# Designing a minibinder for an ACT domain-containing protein

The target is an ACT domain-containing protein from Nitrospirota, or possibly one domain of it. Its binding site combines a helix face with strands offering backbone hydrogen bonds and hydrophobic side chains.

Target sequence: MDITRATYFLIATEDRPGQLARFSKAMSEHEINLAGVWSFGTGRGNAEIIAIPRDPHAFKKVAREAGWSIREGSCFHLTGEDRAGALADTLDRIAQEGINLHAVDAMGFEERYSAYVWCDENDVEKLRKVLKGW

Starting 70-residue binder: SNKRYGFKMDPNAMLFILLSDGSTVKANRVEKLEFTEDGKILYATYKDKKGKEKTVAVATASIVSLGAHN

In silico complex, binder last:
């Protein structure tokens, strides 16, 4: 299992189609590449975009110039062989250490999985140690 | 204008979209996501197993949630 710490940005938006297009136009105009992107509604006409850019500094400059409401944090990218129970065993170990995950998103393709895990900021260093095996 | 605006993904990105009718769109080896200028259509560009470029189109008003990563 390979583990990488990543910087994510959470962008609060209105829940309507034009917001993703505005986001994408800004990425295009500044040639920003993304390792991960998520978009989902949060209810009451609100939505969120989560982005994991290759260059966090460049992303922050674009977001500042666009006037977006952003939050920055750390998450972990897990990759490995998509074998039965492999990710579940890791998630069980995280829970045994008392770490509450805010979110997990996992996908599998051609015997590999990719998962992103988010926790409370106060737990980031503890989670890093659990994932590294000590 | 029929101009599209978008961004590139890391190699071999996987895409998952949940639509309002409960159906899903999935693609592998996704290279970029682009929107039409009016924001009404999302295009995802990906490579098939032979390396041939393919495109899937989704009405953005139908998207409940979207995730892409590798």
């Amino acid at each position: 299992m390979d583990i990488t710490r990543a910087t994510y940005f959470l962008i609060a938006t209105e829940d309507r189609p034009g917001q993703l297009a505005r986001f994408s136009k800004a990425m295009s105009e500044h040639e920003i590449n993304l390792a991960g992107v998520w978009s989902f509604g949060t209810g009451r006409g609100n939505a969120e975009i989560i982005a994991i850019p290759r260059d966090p500094h460049a992303f922050k400059k674009v977001a500042r110039e666009a006037g977006w409401s952003i939050r920055e944090g750390s998450c972990f990218h897990l990759t490995g062989e998509d074998r039965a129970g492999a990710l579940a065993d890791t998630l069980d170990r995280i829970a045994q250490e008392g770490i509450n995950l805010h979110a997990v998103d996992a996908m599998g393709f051609e015997e590999r999985y990719s998962a992103y895990v988010w926790c409370d900021e106060n737990d980031v260093e503890k989670l890093r140690k659990v994932l590294k095996g000590w | 204008s029929n101009k599209r605006y978008g961004f590139k993904m890391d190699p071999n990105a996987m895409l998952f979209i949940l639509l309002s009718d409960g159906s899903t769109v999935k693609a592998n080896r996704v290279e970029k996501l682009e929107f039409t200028e009016d924001g009404k259509i999302l295009y995802a560009t990906y490579k098939d197993k032979k390396g041939k470029e393919k495109t899937v189109a989704v009405a953005t008003a139908s998207i409940v949630s979207l995730g892409a990563h590798n």

All structures and changes in binding described here come from computation, with nothing measured. Each variant mutates the working design, the best binder so far, and only improvements are carried forward.

## Variant 1

What does p.Phe7Leu do in the binder's first strand?

Result: Predicted binding is about the same, so Phe7 stays. Leucine keeps the ring's contacts with target Phe23, Ser24, Met27 and Val37, losing Leu34. A smaller hydrophobic residue apparently suffices.

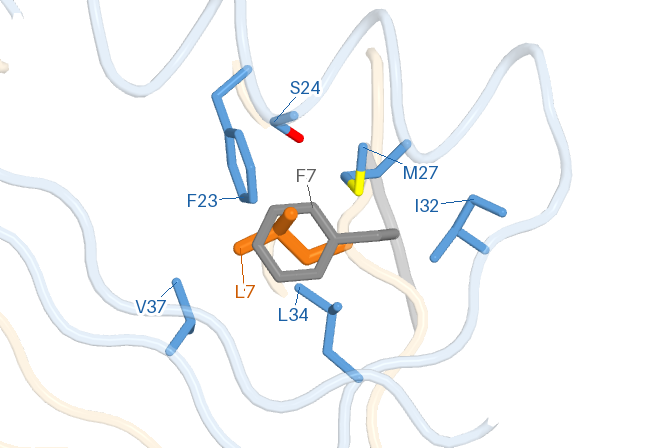
Mutation p.Phe7Leu (old side chain gray, new orange) among target Phe23, Met27 and Val37 (blue). Only one of the repeated predictions is pictured each time, with dashes for its possible hydrogen bonds; the text goes by what most predictions agree on, which may be fewer bonds.

## Variant 2

How does p.Val64Asp/p.Asn70Val fare near the C-terminus?

Result: This is a poorer predicted binder. Formerly peripheral, position 64 gains a salt bridge to target Arg16, while residue 70's backbone switches from target His77 to Ala35 and Ser114. Hydrogen bonds lost elsewhere, to target Leu34 and Asp105, may outweigh these gains.

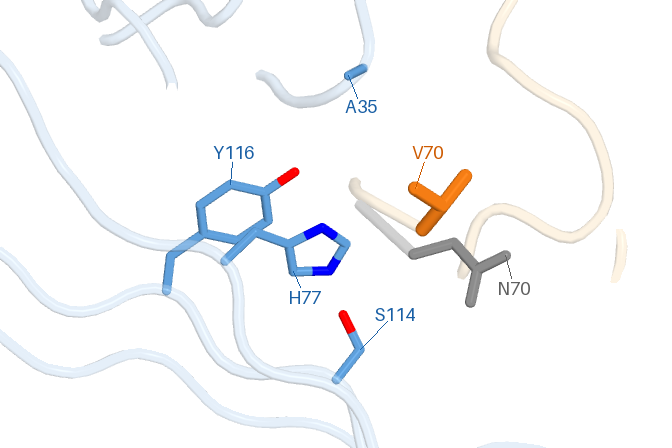
Mutation p.Asn70Val near target Ala35, His77 and Ser114.

## Variant 3

Does lengthening a loop's acidic residue with p.Asp10Glu matter?

Result: Predicted binding hardly changes, and Asp10 remains. Both acids form a salt bridge with target Arg54 and a backbone bond with Leu34. Glutamate's extra packing against these residues brings no evident benefit.

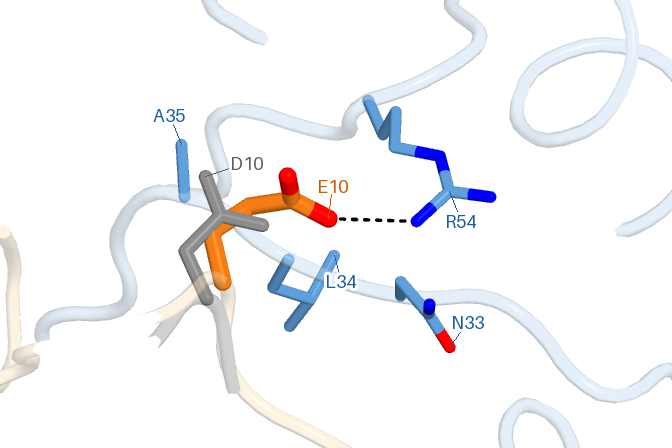
Mutation p.Asp10Glu beside target Leu34 and Arg54.

## Variant 4

What follows from p.Phe7Tyr/p.Ala68Arg, in the first and last strands?

Result: A far poorer predicted binder emerges, with no reliable placement. Phe7 occupies a largely hydrophobic pocket, and Ala68 pairs with the backbone of target Val37. An added hydroxyl or bulky charge could disrupt either fit.

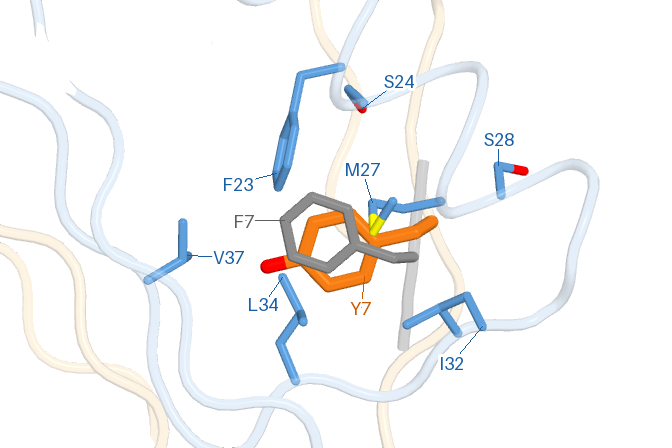
Mutation p.Phe7Tyr among target Phe23, Met27 and Leu34.

## Variant 5

What does p.Leu15Arg do in the second strand?

Result: It makes a much poorer predicted binder, whose position is uncertain. Leu15 only grazes target Met107, so the charge may instead disturb the binder's own fold.

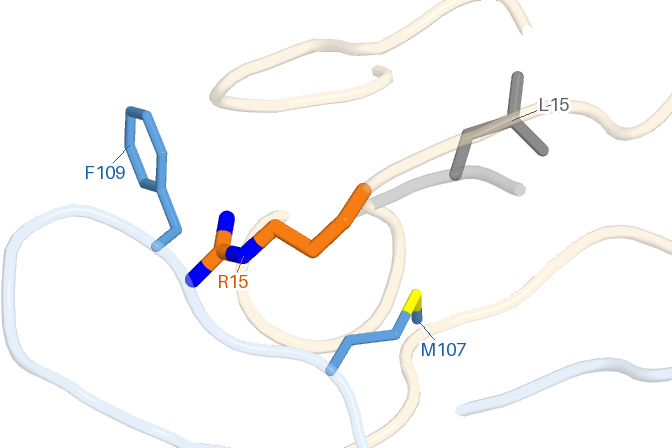
Mutation p.Leu15Arg, overlaid on the earlier pose, near target Met107 and Phe109.

## Variant 6

How do the strand mutations p.Met14Leu/p.Gly67Ala fare?

Result: The variant is a better predicted binder and becomes the working design. Leu14 keeps methionine's contacts with target Met107, Gly108 and Phe109. Ala67 rests against target Trp38, which glycine scarcely reaches. That methyl group may help, although neither mutation is tested alone.

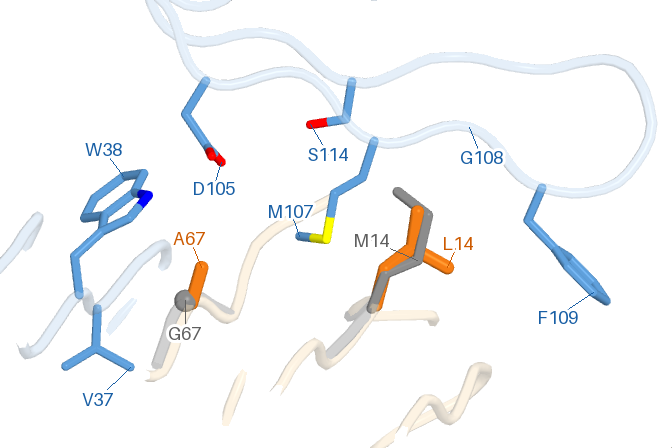
Mutations p.Met14Leu/p.Gly67Ala beside target Trp38, Met107 and Phe109.

## Variant 7

What happens with p.Leu15Pro/p.Asn70Asp?

Result: This far poorer predicted binder has no dependable pose. Proline removes a backbone hydrogen-bond donor and may distort the second strand. Aspartate adds charge where Asn70's backbone bonds to target His77 and Ser114.

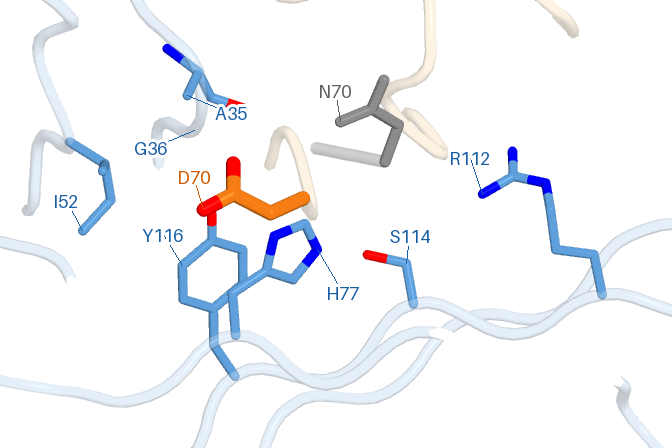
Mutation p.Asn70Asp, overlaid on the earlier pose, near target His77 and Ser114.

## Variant 8

What about p.Asn70Asp alone?

Result: It gives a poorer predicted binder. Asp70 gains a salt bridge to target Arg54 but loses the His77 bond, and binder Asp10 loses its backbone bond to target Leu34. The two acids may compete for one arginine. The milder decline suggests that proline contributes to variant 7's outcome.

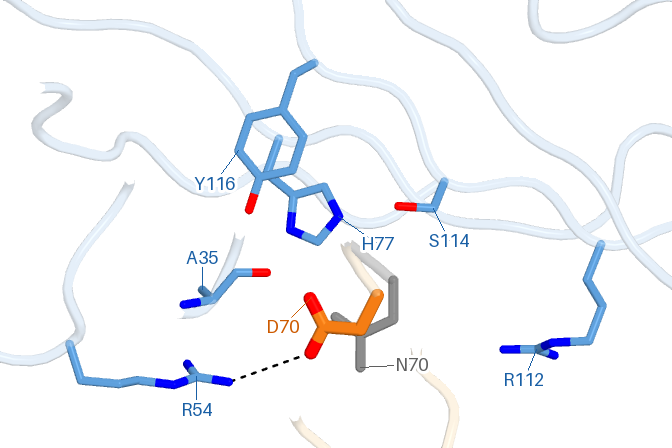
Mutation p.Asn70Asp near target Arg54, His77 and Ser114.

## Variant 9

How does the last strand respond to p.Leu66Tyr/p.Ala67Trp?

Result: The design is a poorer predicted binder. The rings add packing against target Val37, Ser39 and Met107, but contacts elsewhere with target Ala21, Ser24 and Gly108 disappear. The extra bulk may shift the binder.

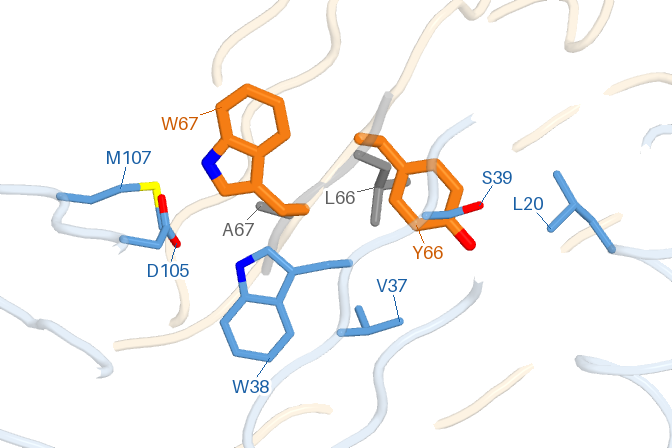
Mutations p.Leu66Tyr/p.Ala67Trp beside target Val37, Trp38 and Met107.

## Variant 10

What does the loop mutation p.Met9Leu do?

Result: It yields a better predicted binder and is kept. Leucine only brushes target Val37, where methionine packs, while binder Lys8 gains packing and a backbone hydrogen bond with target Asn33. The benefit may therefore be indirect.

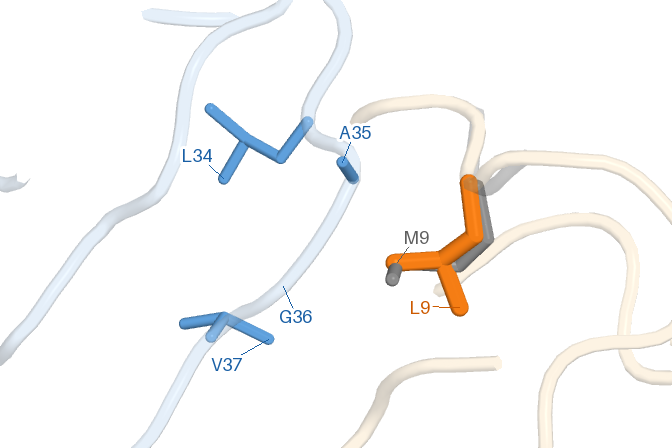
Mutation p.Met9Leu near target Leu34 and Val37.

## Variant 11

What follows from p.Asn28Thr/p.Ala57Pro, in a loop and the sixth strand?

Result: The pair makes a better predicted binder and is carried forward. Residue 28 still touches target Phe109, and residue 57 still has no lasting target contact. Elsewhere, binder Ile63 gains a backbone bond to target Arg16 and binder Leu66 meets target Val37, while other contacts vanish. No clear cause emerges.

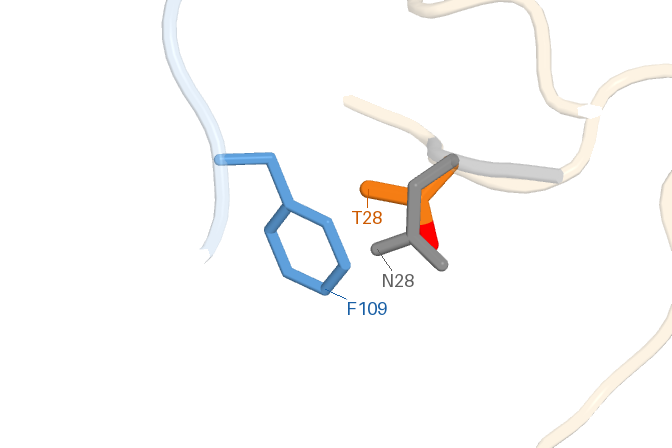
Mutation p.Asn28Thr beside target Phe109.

## Variant 12

How do the strand mutations p.Leu14Ile/p.His69Gln compare?

Result: They produce a far poorer predicted binder. Ile14 loses target Gly108 and Phe109. Gln69 gains a hydrogen bond to target Trp38 but lacks histidine's bond to Asp105. Histidine's flat, polar ring may suit this mixed aromatic and polar patch better, though either mutation could be responsible.

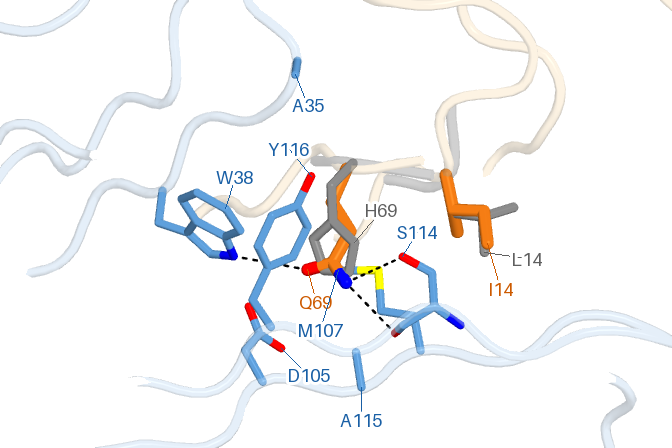
Mutations p.Leu14Ile/p.His69Gln near target Trp38, Asp105 and Met107.

## Variant 13

Does the hydrophobic exchange p.Leu15Met matter?

Result: The variant is a much poorer predicted binder. Both side chains merely skim target Met107, yet other binder residues lose contact with target Gly108 and Arg16. Together with the arginine and proline results, this suggests that leucine's shape supports the fold.

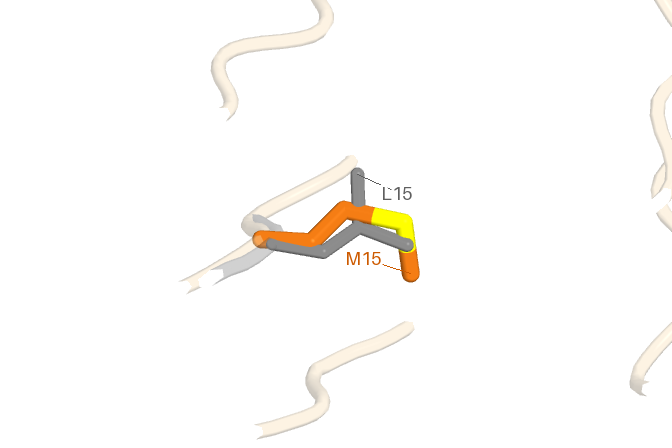
Mutation p.Leu15Met, with no target residue close enough to draw.

## Variant 14

What does p.Phe16Ser/p.Thr28Asp do?

Result: A poorer predicted binder results. Residue 16 remains marginal to target Met107 and residue 28 stays against target Phe109, but the Arg16 and Val37 contacts gained in variant 11 disappear. Losing a ring may loosen the fold, or charge may suit the aromatic neighbor poorly.

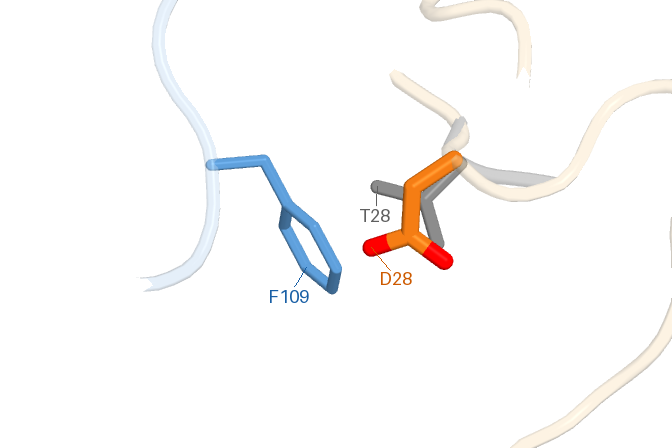
Mutation p.Thr28Asp beside target Phe109.

## Variant 15

How does p.Lys8Ile/p.Asp10Tyr affect the first strand and adjoining loop?

Result: This is a far poorer predicted binder that cannot be placed reliably. Both original residues bond to the backbone of target Leu34. The replacements may disturb that pairing, and tyrosine cannot keep the salt bridge to target Arg54.

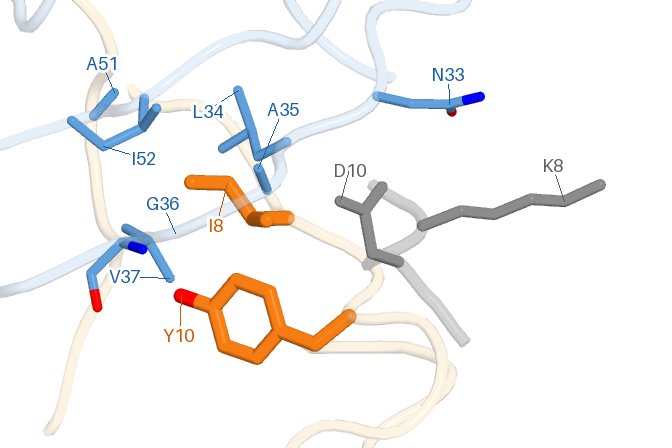
Mutations p.Lys8Ile/p.Asp10Tyr, overlaid on the earlier pose, near target Asn33 and Leu34.

## Variant 16

What happens with p.Tyr5His/p.Leu66Gln?

Result: The design becomes a much poorer predicted binder, with an uncertain pose. Tyr5 lies against target Lys25 and Ser28, while Leu66 touches target Val37 and pairs with Ser39. More polar replacements may weaken packing at either site.

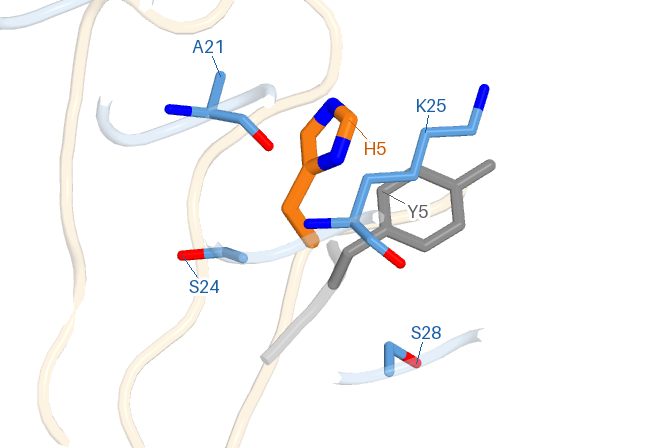
Mutation p.Tyr5His, overlaid on the earlier pose, near target Lys25 and Ser28.

## Variant 17

What comes of p.Leu14Ile/p.Phe35Met, in the second and fourth strands?

Result: Predicted binding is essentially level, so the working design stands. Met35 retains target Leu20 and trades Ser24 for Ala21. Ile14 keeps leucine's contacts here, pointing toward p.His69Gln as the likelier problem in variant 12.

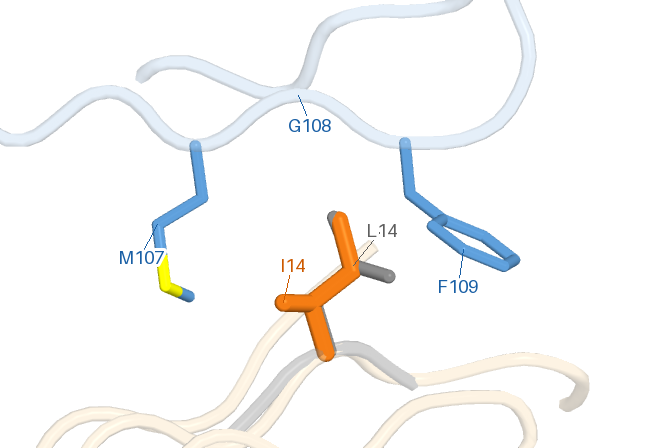
Mutation p.Leu14Ile beside target Met107, Gly108 and Phe109.

## Variant 18

How does p.Phe35Tyr/p.Ala67Ile fare?

Result: It is a far poorer predicted binder, lacking a trustworthy pose. Tyrosine adds a hydroxyl where Phe35 meets target Leu20 and Ser24, and branched isoleucine may crowd target Trp38. Their effects cannot be separated.

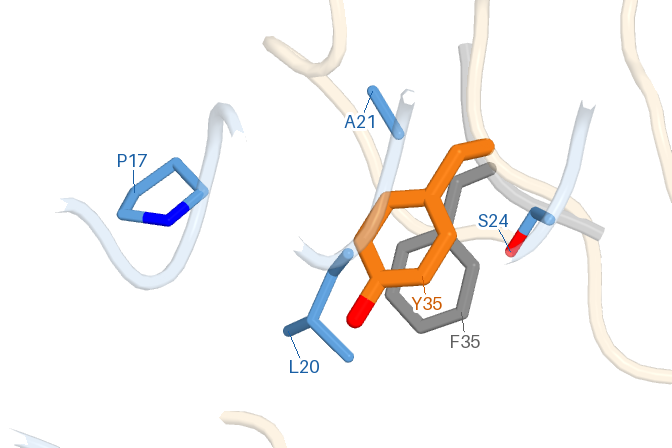
Mutation p.Phe35Tyr, overlaid on the earlier pose, near target Leu20 and Ser24.

## Variant 19

What does p.Lys8Arg/p.Ala68Glu do?

Result: It gives a much poorer predicted binder with no settled placement. The original residues pair with the target backbone at Leu34 and Val37, respectively. As in variant 4, position 68 may resist a long, charged side chain, but neither variant isolates it.

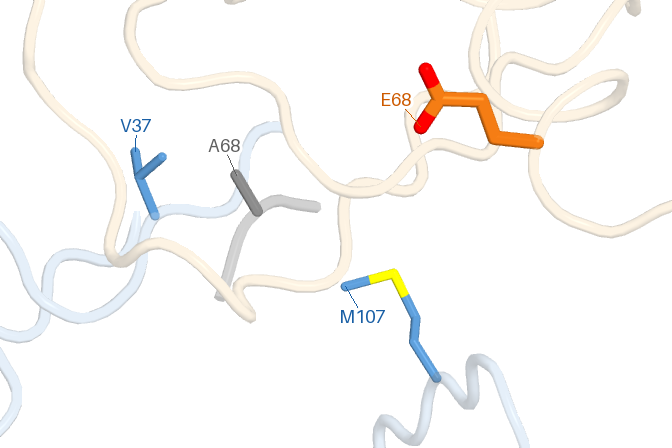
Mutation p.Ala68Glu, overlaid on the earlier pose, near target Val37 and Met107.

## What the target wants

The best design is variant 11, carrying p.Met9Leu/p.Met14Leu/p.Asn28Thr/p.Ala57Pro/p.Gly67Ala. It is a far better predicted binder than the start, with a confidently modelled interface.

Final sequence: SNKRYGFKLDPNALLFILLSDGSTVKATRVEKLEFTEDGKILYATYKDKKGKEKTVPVATASIVSLAAHN

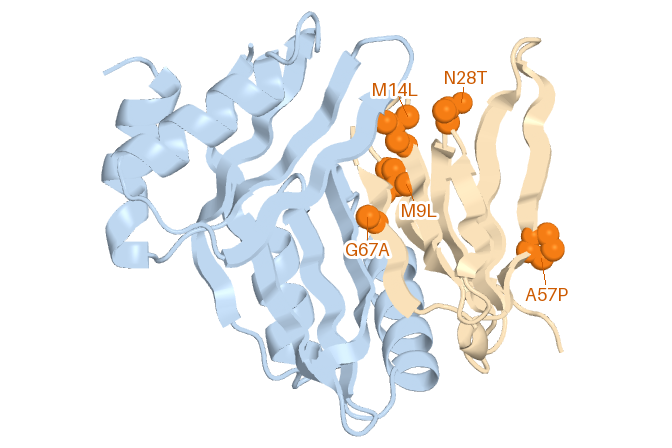
The final complex, with the target pale blue, the binder pale orange and mutated side chains as orange spheres.

The predictions favor backbone pairing from binder positions 6, 8, 10, 66 and 68 to target Ser28, Leu34, Val37 and Ser39. Around it, they favor hydrophobic side chains at 7 and 35 against the target helix, with Tyr5 alongside, and an aliphatic residue at 14 against target Met107 and Phe109. Polar anchors come from an acid at 10, facing target Arg54, and histidine at 69, facing target Asp105 and Ser114.

They also favor leucine at binder positions 9 and 15, despite little direct contact, and disfavor aspartate at 70. Paired mutations suggest, less firmly, keeping alanine at 67 and 68 and avoiding tyrosine at 7 and 35.